# Mutating a minibinder against an arabinose-binding domain

The target is an actinomycete protein containing an alpha-L-arabinofuranosidase B arabinose-binding domain. The site is a patch where loops, strand edges and a short helix meet.

Target sequence: MTRRPADGTPNFGIPVADGVTPYRLRSHNVADRYIRHWEFRGRIDANVTAPADSQFRIVTGLAGTGTVSLESTSNPGYYLRHKNYEIWVERNDGSTLYRNDASFFRPAGLADSTGVSFESFNFAGRYLRHDEQLLYVQVPSTATDRADATFHLE

The binder is a 66-residue miniprotein with an N-terminal loop and two helices.

Starting sequence: MGYFESFNSRNDSPAVRELKRFLDEEFEALFEFLQAAGVGRKASSAILERFIAEAKEAIRELRRAQ

Modelled complex:
């Protein structure tokens, strides 16, 4: 994972995991909304007035194996993780289970190869996606599902 | 913190709470074991999700019996 778009060029399916740069993750099909947390729940919203709530550092995945994890900028040490198929921002407790839940492969976006999608490490075939405003991990089966699971780094 | 942490714990007995904690550890160990044994990630995930669903149903039955 050595390539990073230096000038805002779209990611060509190569993950960026420098661990320092905060990114916003814009929804592909609801283009004014960004992944953010609110009361620790992962969701997409427009007009996020506390910018750090929609900013995540992309780090080497806590499970390793070519994955990434998404660390909250507003809560250092907290990561997006799936829990009962929902996405939450929770503190890393050091357990293998948490590390696996917080780890995702980051292929090219399922609806747009200039974007990214996030496939769960331990729940293979399930992708981070919005359903209306809330974030889940789910198996995509339709074009809408694939669009819901596609995001653009900003 | 686990597969069972958010699975309706407000009314659980101490025994059920300890069982949920134990199962979280055992099921993650199962996933790691399957990966180490060369079972593909997709198959390992399917096995894990199936066992989680069965364990949740068993916990529901235990709650009803208490």
């Amino acid at each position: 994972m050595t390539r990073r778009p230096a000038d805002g060029t779209p990611n060509f399916g190569i993950p960026v995991a420098d661990g320092v740069t905060p990114y916003r993750l814009r929804s592909h099909n609801v283009a004014d909304r960004y992944i953010r947390h609110w009361e620790f729940r992962g969701r997409i919203d427009a007009n996020v007035t506390a910018p750090a709530d929609s900013q995540f550092r992309i780090v080497t995945g806590l499970a390793g194996t070519g994955t990434v994890s998404l660390e909250s900028t507003s809560n250092p040490g907290y990561y997006l993780r799936h829990k009962n198929y929902e996405i939450w921002v929770e503190r890393n407790d050091g357990s293998t289970l948490y590390r696996n839940d917080a780890s995702f492969f980051r292929p090219a976006g399922l609806a747009d190869s200039t974007g990214v999608s996030f496939e769960s490490f331990n729940f293979a075939g399930r992708y981070l996606r919005h359903d209306e405003q809330l974030l889940y991990v789910q198996v995509p089966s339709t074009a809408t599902d694939r669009a819901d699971a596609t995001f653009h780094l900003e | 913190m686990g597969y069972f942490e958010s699975f309706n714990s407000r009314n659980d007995s101490p025994a059920v709470r300890e069982l949920k904690r134990f199962l979280d550890e055992e099921f993650e160990a199962l996933f790691e074991f399957l990966q180490a044994a060369g079972v593909g990630r997709k198959a390992s995930s399917a096995i894990l999700e199936r066992f989680i669903a069965e364990a949740k149903e068993a916990i529901r039955e235990l709650r009803r019996a208490q």

All structures and outcomes here are computed, so they forecast binding and do not measure it. Each candidate adds mutations to the baseline, the best design so far, and is compared with it.

## Helix 2 and the target's F123 loop

The first candidate combines I52K and A53E. Binder I52 rests against the target's F123, while A53 has no steady contact. Predicted affinity falls sharply. No reliable pose emerges, perhaps because a charged lysine is a poor substitute for a compact hydrophobic group beside an aromatic ring.

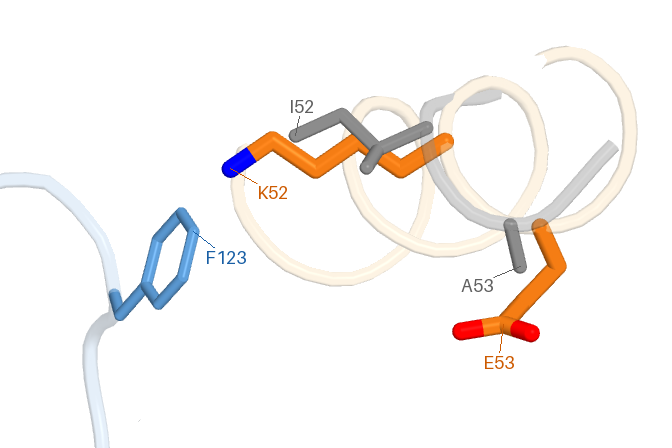
I52K and A53E, laid onto the baseline pose near target F123, with old side chains gray, new ones orange and target residues blue. Only one of the repeated predictions is pictured each time, with dashes for its possible hydrogen bonds; only those that persist from model to model count as bonds in the text.

Next come E5H, S45A and E49T. E5 has no lasting contact, but S45 hydrogen-bonds to the backbone of target N122 and A124, and E49 bonds to target Y85 and forms a salt bridge with R126. The candidate ranks far worse, with no dependable pose. Alanine lacks the hydroxyl and threonine lacks the charge, so either loss could matter.

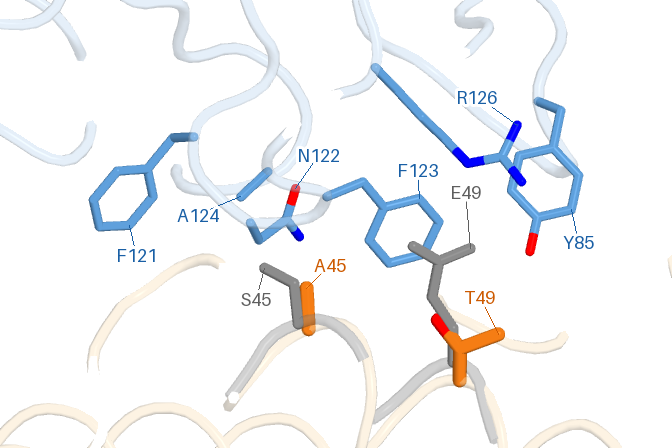
E49T and S45A, overlaid on the baseline pose beside target Y85, N122, A124 and R126.

## Helix 1 and the N-terminal loop

S6T alters a residue touching target K83, and E28F replaces a glutamate lying against target T96 and L97. Predicted affinity rises greatly, and this becomes the baseline. The binder shifts: T6 hydrogen-bonds to target E86 and meets W88, while F28 sits on L97. Binder M1 gains contacts with K83 and W88, and Y3 leaves L97 and F123 for K83. A phenyl ring plausibly suits leucine better than a carboxylate does, though the two mutations share the credit.

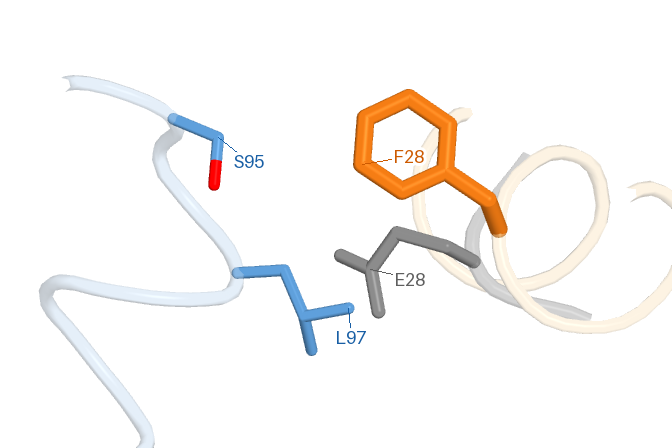
E28F near target S95 and L97, with the old binder laid onto the new pose.

The following candidate carries T6H, F31Y and A65S. T6 holds target E86 and W88, F31 lies on T96 and L97, and A65 has no steady partner. It ranks far worse. Y31 gains a hydrogen bond to target N100, but the pose moves, H6 touches K83 instead, and M1 loses its contacts. The disturbed N-terminal loop may outweigh the new bond.

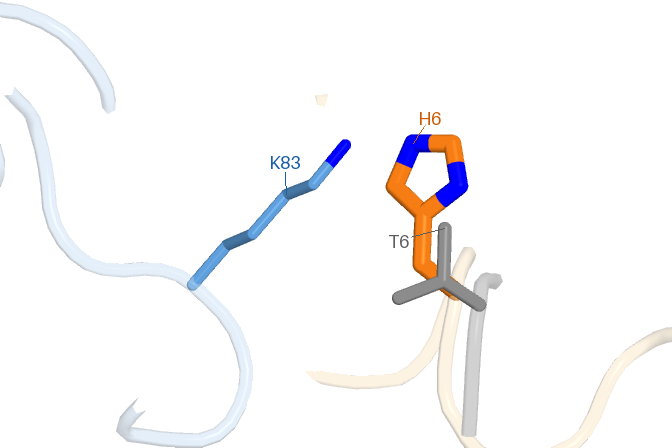
T6H beside target K83, with the old binder laid onto the new pose.

T6H and F31Y are then paired with F28V, which shrinks the ring covering target L97. Predicted affinity drops steeply, and the pose is uncertain. Valine may be too short to cover the leucine, but its effect is not isolated.

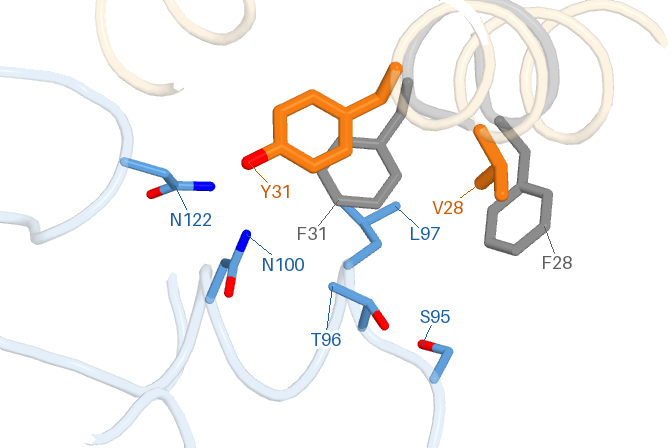
F31Y and F28V, placed on the baseline pose near target T96, L97 and N100.

F31E, I52Y and K56S alter both helices. F31 touches target T96 and L97, I52 now touches Y85 and F123, and K56 hydrogen-bonds to N84. This set ranks far worse and finds no convincing pose. Tyrosine may crowd the two target rings, and serine probably cannot reach N84.

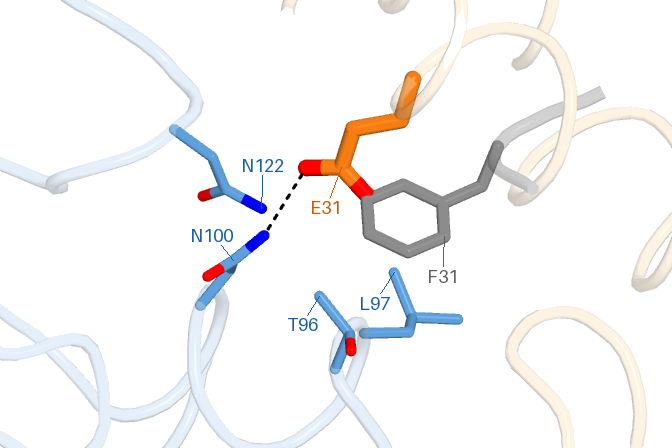
F31E beside target T96, L97, N100 and N122.

Another candidate joins T6H and F31Y to E54S. Again T6 starts on target E86 and W88 and F31 on T96 and L97, while E54 has no steady contact. Predicted affinity rises by a wide margin, and all three mutations enter the baseline. H6 lies against W88. Y31 keeps the old packing and hydrogen-bonds to target N100 and N122, while binder G2 takes over the backbone bond to K83 from M1.

Tyrosine seems well suited to a hydrophobic spot bordered by asparagines. Yet the same T6H and F31Y pair ranks far worse with A65S. Neither position 54 nor 65 steadily touches the target, so contacts do not explain why that third mutation matters.

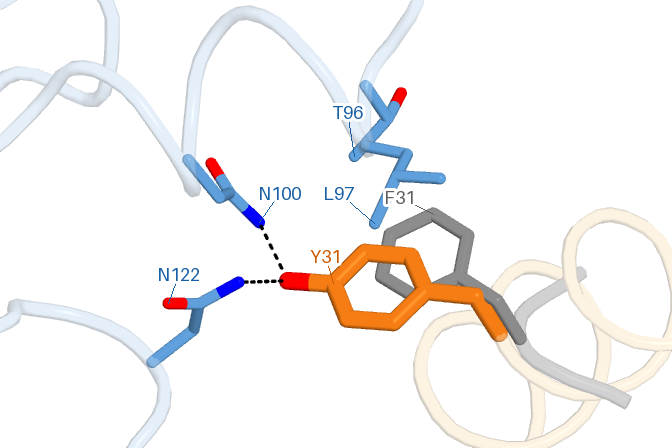
F31Y among target T96, L97, N100 and N122.

F27Q and E32A come next. F27 leans on target L97, and E32 only grazes T96 and L97. The result ranks far worse, without a trustworthy pose. Losing hydrophobic cover on L97 seems the likelier cause, since E32 makes so little contact.

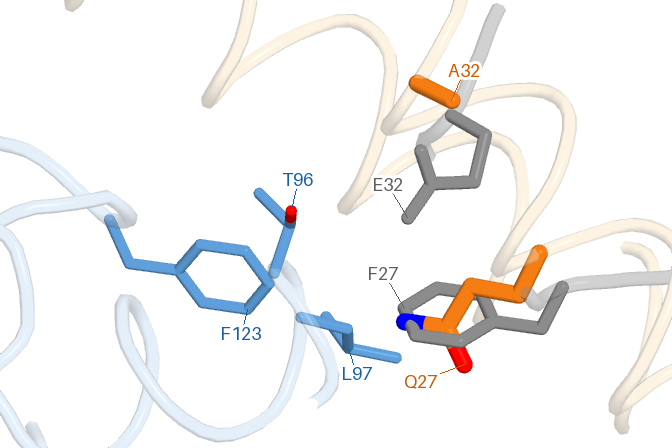
F27Q and E32A near target T96, L97 and F123.

## Around the target's N84, N122 and F123

Y3W, Q35D and L48T span the interface. Y3 touches target K83, N84 and L97 and bonds to the N84 backbone, Q35 bonds to N100, and L48 rests on F123. Predicted affinity falls a long way. W3 reaches F123 and bonds to target D101, but loses the N84 bond. D35 and T48 only brush the target, and binder G2 and S45 lose their bonds to K83 and N122. The larger ring apparently cannot make up for these losses.

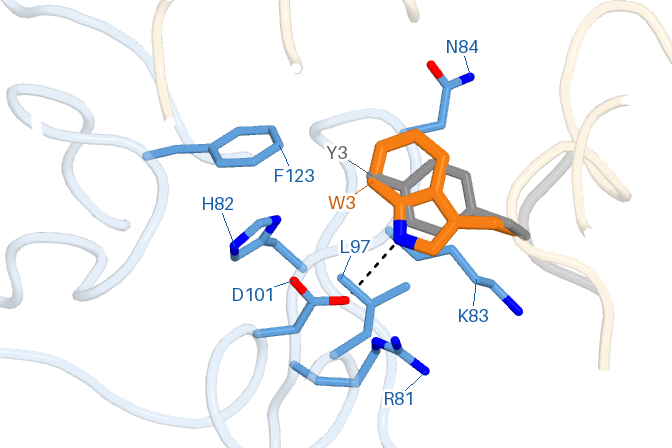
Y3W beside target K83, N84, L97, D101 and F123.

Y31K, K42S and L48W replace the tyrosine bridging target N100 and N122, a lysine skimming A124, and the leucine on F123. The candidate ranks far worse, and no pose is well supported. Lysine cannot reproduce the tyrosine's hydrogen-bonding pattern, and tryptophan may be too bulky beside F123.

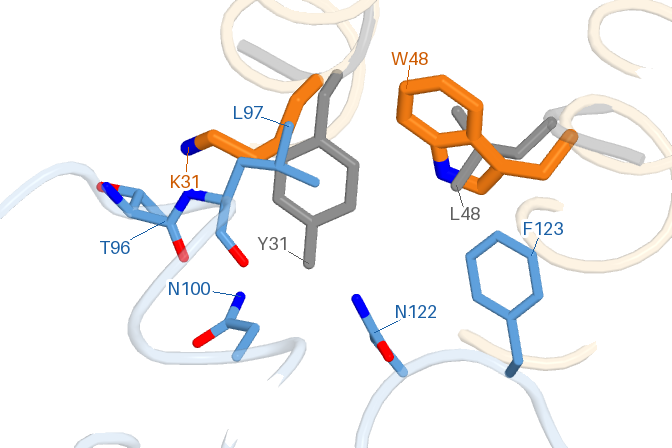
Y31K and L48W, set on the baseline pose near target N100, N122 and F123.

Y3F removes the hydroxyl from the ring beside target N84. Its companion, R41A, removes an arginine that pairs with target E119, bonds to the backbone of S120 and F121, and lies against F105 and A124. Predicted affinity plunges, leaving no credible pose. Alanine can replace none of that polar network, making R41A the stronger suspect, though Y3F may contribute.

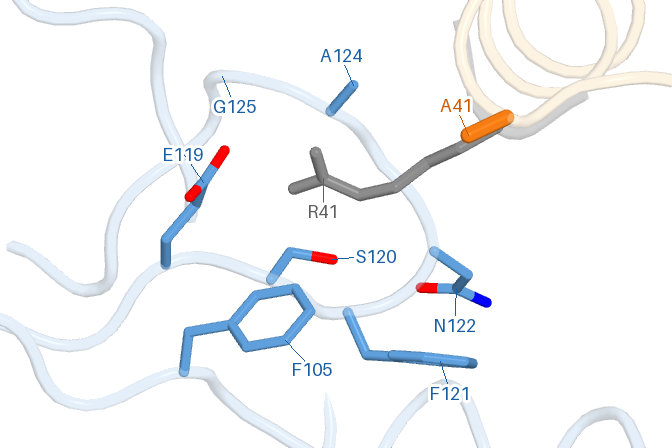
R41A, overlaid on the baseline pose beside target F105, E119, S120 and F121.

E32K, S45D and L48D each introduce a new charge. E32 has marginal contact, S45 bonds to the target backbone at N122 and A124, and L48 touches F123. Together they rank far worse, with the pose unresolved. Aspartate cannot normally donate a hydrogen bond to a backbone carbonyl, and burying two carboxylates near F123 is probably costly.

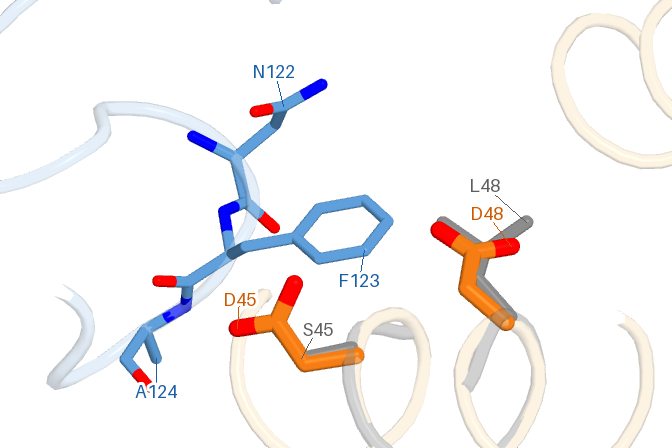
S45D and L48D, laid onto the baseline pose near target N122, F123 and A124.

## The target's W88 strand and short helix

M1F, H6L and Q35R change residues that touch target E90, W88 and N100, respectively. Predicted affinity falls, plainly though not drastically. F1 and L6 both meet W88, and the backbone bond to K83 passes from G2 to F1. R35 loses the N100 bond and barely reaches T96. Extra hydrophobic contact at W88 seems not to compensate.

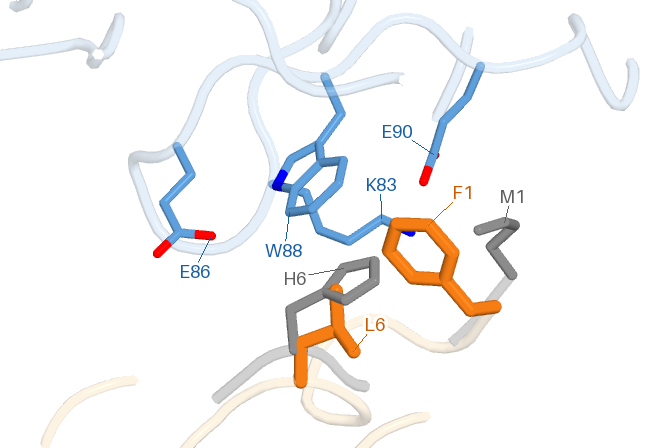
M1F and H6L near target K83, W88 and E90.

E26A, Y31E and L48K follow. E26 has no steady contact, Y31 bonds to target N100 and N122, and L48 lies on F123. Predicted affinity is about unchanged, so the baseline stays. E31 retains both asparagine partners and still touches T96 and L97. K48 runs along F123 and adds a bond to the N122 backbone.

Position 31 therefore need not be aromatic, at least in this combination. Glutamate can accept hydrogen bonds from asparagine, and lysine's carbon chain can stand in for leucine. This also suggests that the earlier drop with F31E owes something to its companions, I52Y and K56S, although the baselines differ.

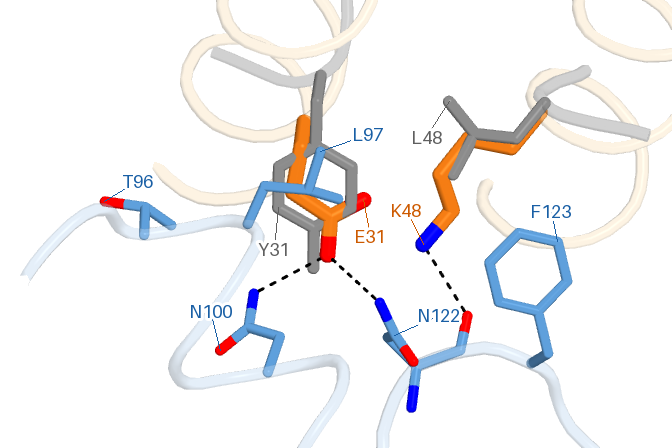
Y31E and L48K beside target L97, N100, N122 and F123.

## The rim and centre of the site

Y3W returns alongside K42D. Y3 sits against target K83, N84 and L97, and K42 only skims A124. This candidate ranks far worse. W3 turns up at target N75 and P76, and D42 near Y79 and N92, suggesting that the binder settles differently. Both candidates with W3 lose the N84 bond, but neither tests tryptophan alone.

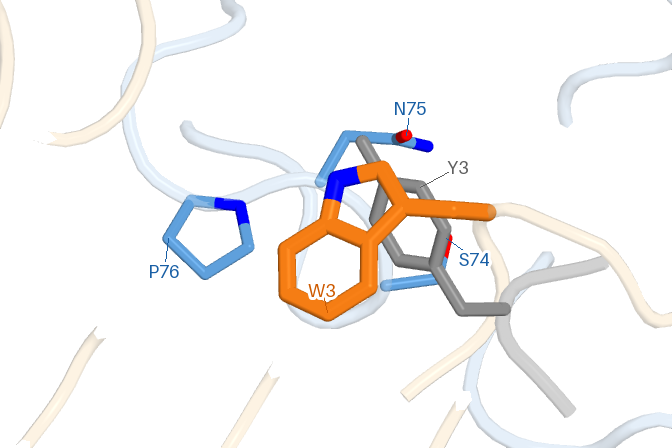
Y3W near target S74, N75 and P76, with the old binder laid onto the new pose.

E5M, Y31W and K56L replace a glutamate grazing target K83, the tyrosine between N100 and N122, and the lysine bonded to N84. Predicted affinity falls heavily, and no clear pose appears. Tryptophan may fit poorly between the asparagines, and leucine has no polar group to offer N84.

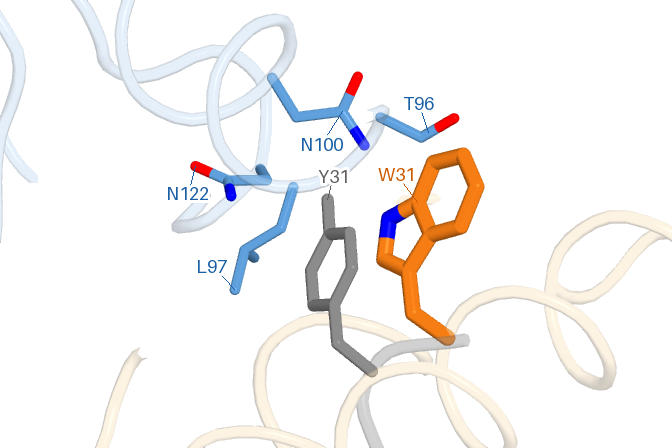
Y31W beside target T96, L97, N100 and N122.

F28I, E32M and S45L alter the ring on target S95 and L97, a glutamate at the fringe of T96, and the serine bonded to N122 and A124. The combination ranks far worse and lacks a secure pose. Leucine likely crowds the target backbone while losing the serine's bonds, and isoleucine may cover L97 less well than phenylalanine.

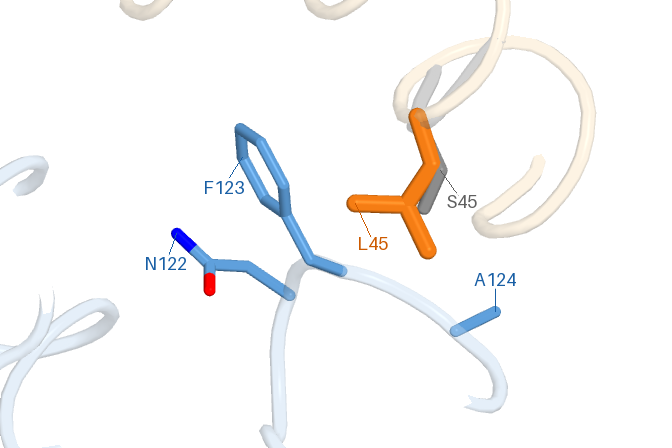
S45L, placed on the baseline pose near target N122, F123 and A124.

## What the target asks of a binder

The best design carries S6H, E28F, F31Y and E54S. It ranks far better than the start, and its predicted interface is confident.

Final sequence: MGYFEHFNSRNDSPAVRELKRFLDEEFFALYEFLQAAGVGRKASSAILERFIASAKEAIRELRRAQ

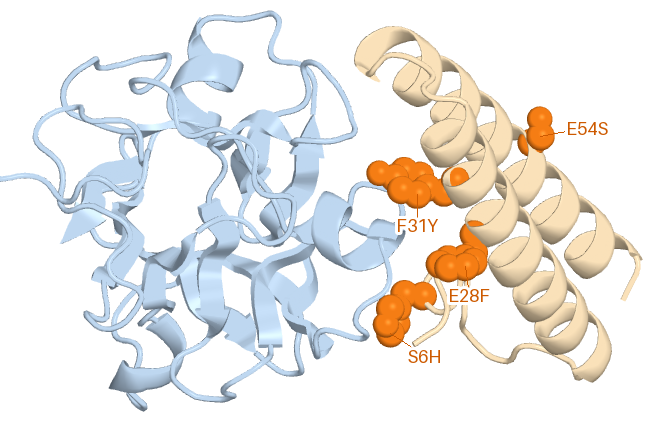
The final complex, with the target pale blue, the binder pale orange and side chains that differ from the start as orange spheres.

Since mutations always come in groups, the preferences at single positions are inferences. On helix 1, the predictions favor phenylalanines at binder positions 27 and 28 over target L97. Position 31 suits a side chain that covers T96 and L97 while bonding to N100 and N122: tyrosine, or glutamate in the company of K48. Binder Q35 supplies further bonding to N100.

On helix 2, they favor R41 against target E119 and the nearby backbone, and a small hydrogen-bond donor, S45, against N122 and A124. Target F123 is best met by aliphatic chains, with leucine or possibly lysine at 48 and isoleucine at 52. Binder E49 pairs with target R126, and K56 reaches N84. In the N-terminal loop, Y3 beside target N84 and H6 on W88 complete the interface.

The predictions discourage removing the polar groups at binder positions 41, 45, 49 and 56, shrinking the rings at 27 and 28, placing tryptophan at 3, 31 or 48, and putting aspartate against the target's F123 loop.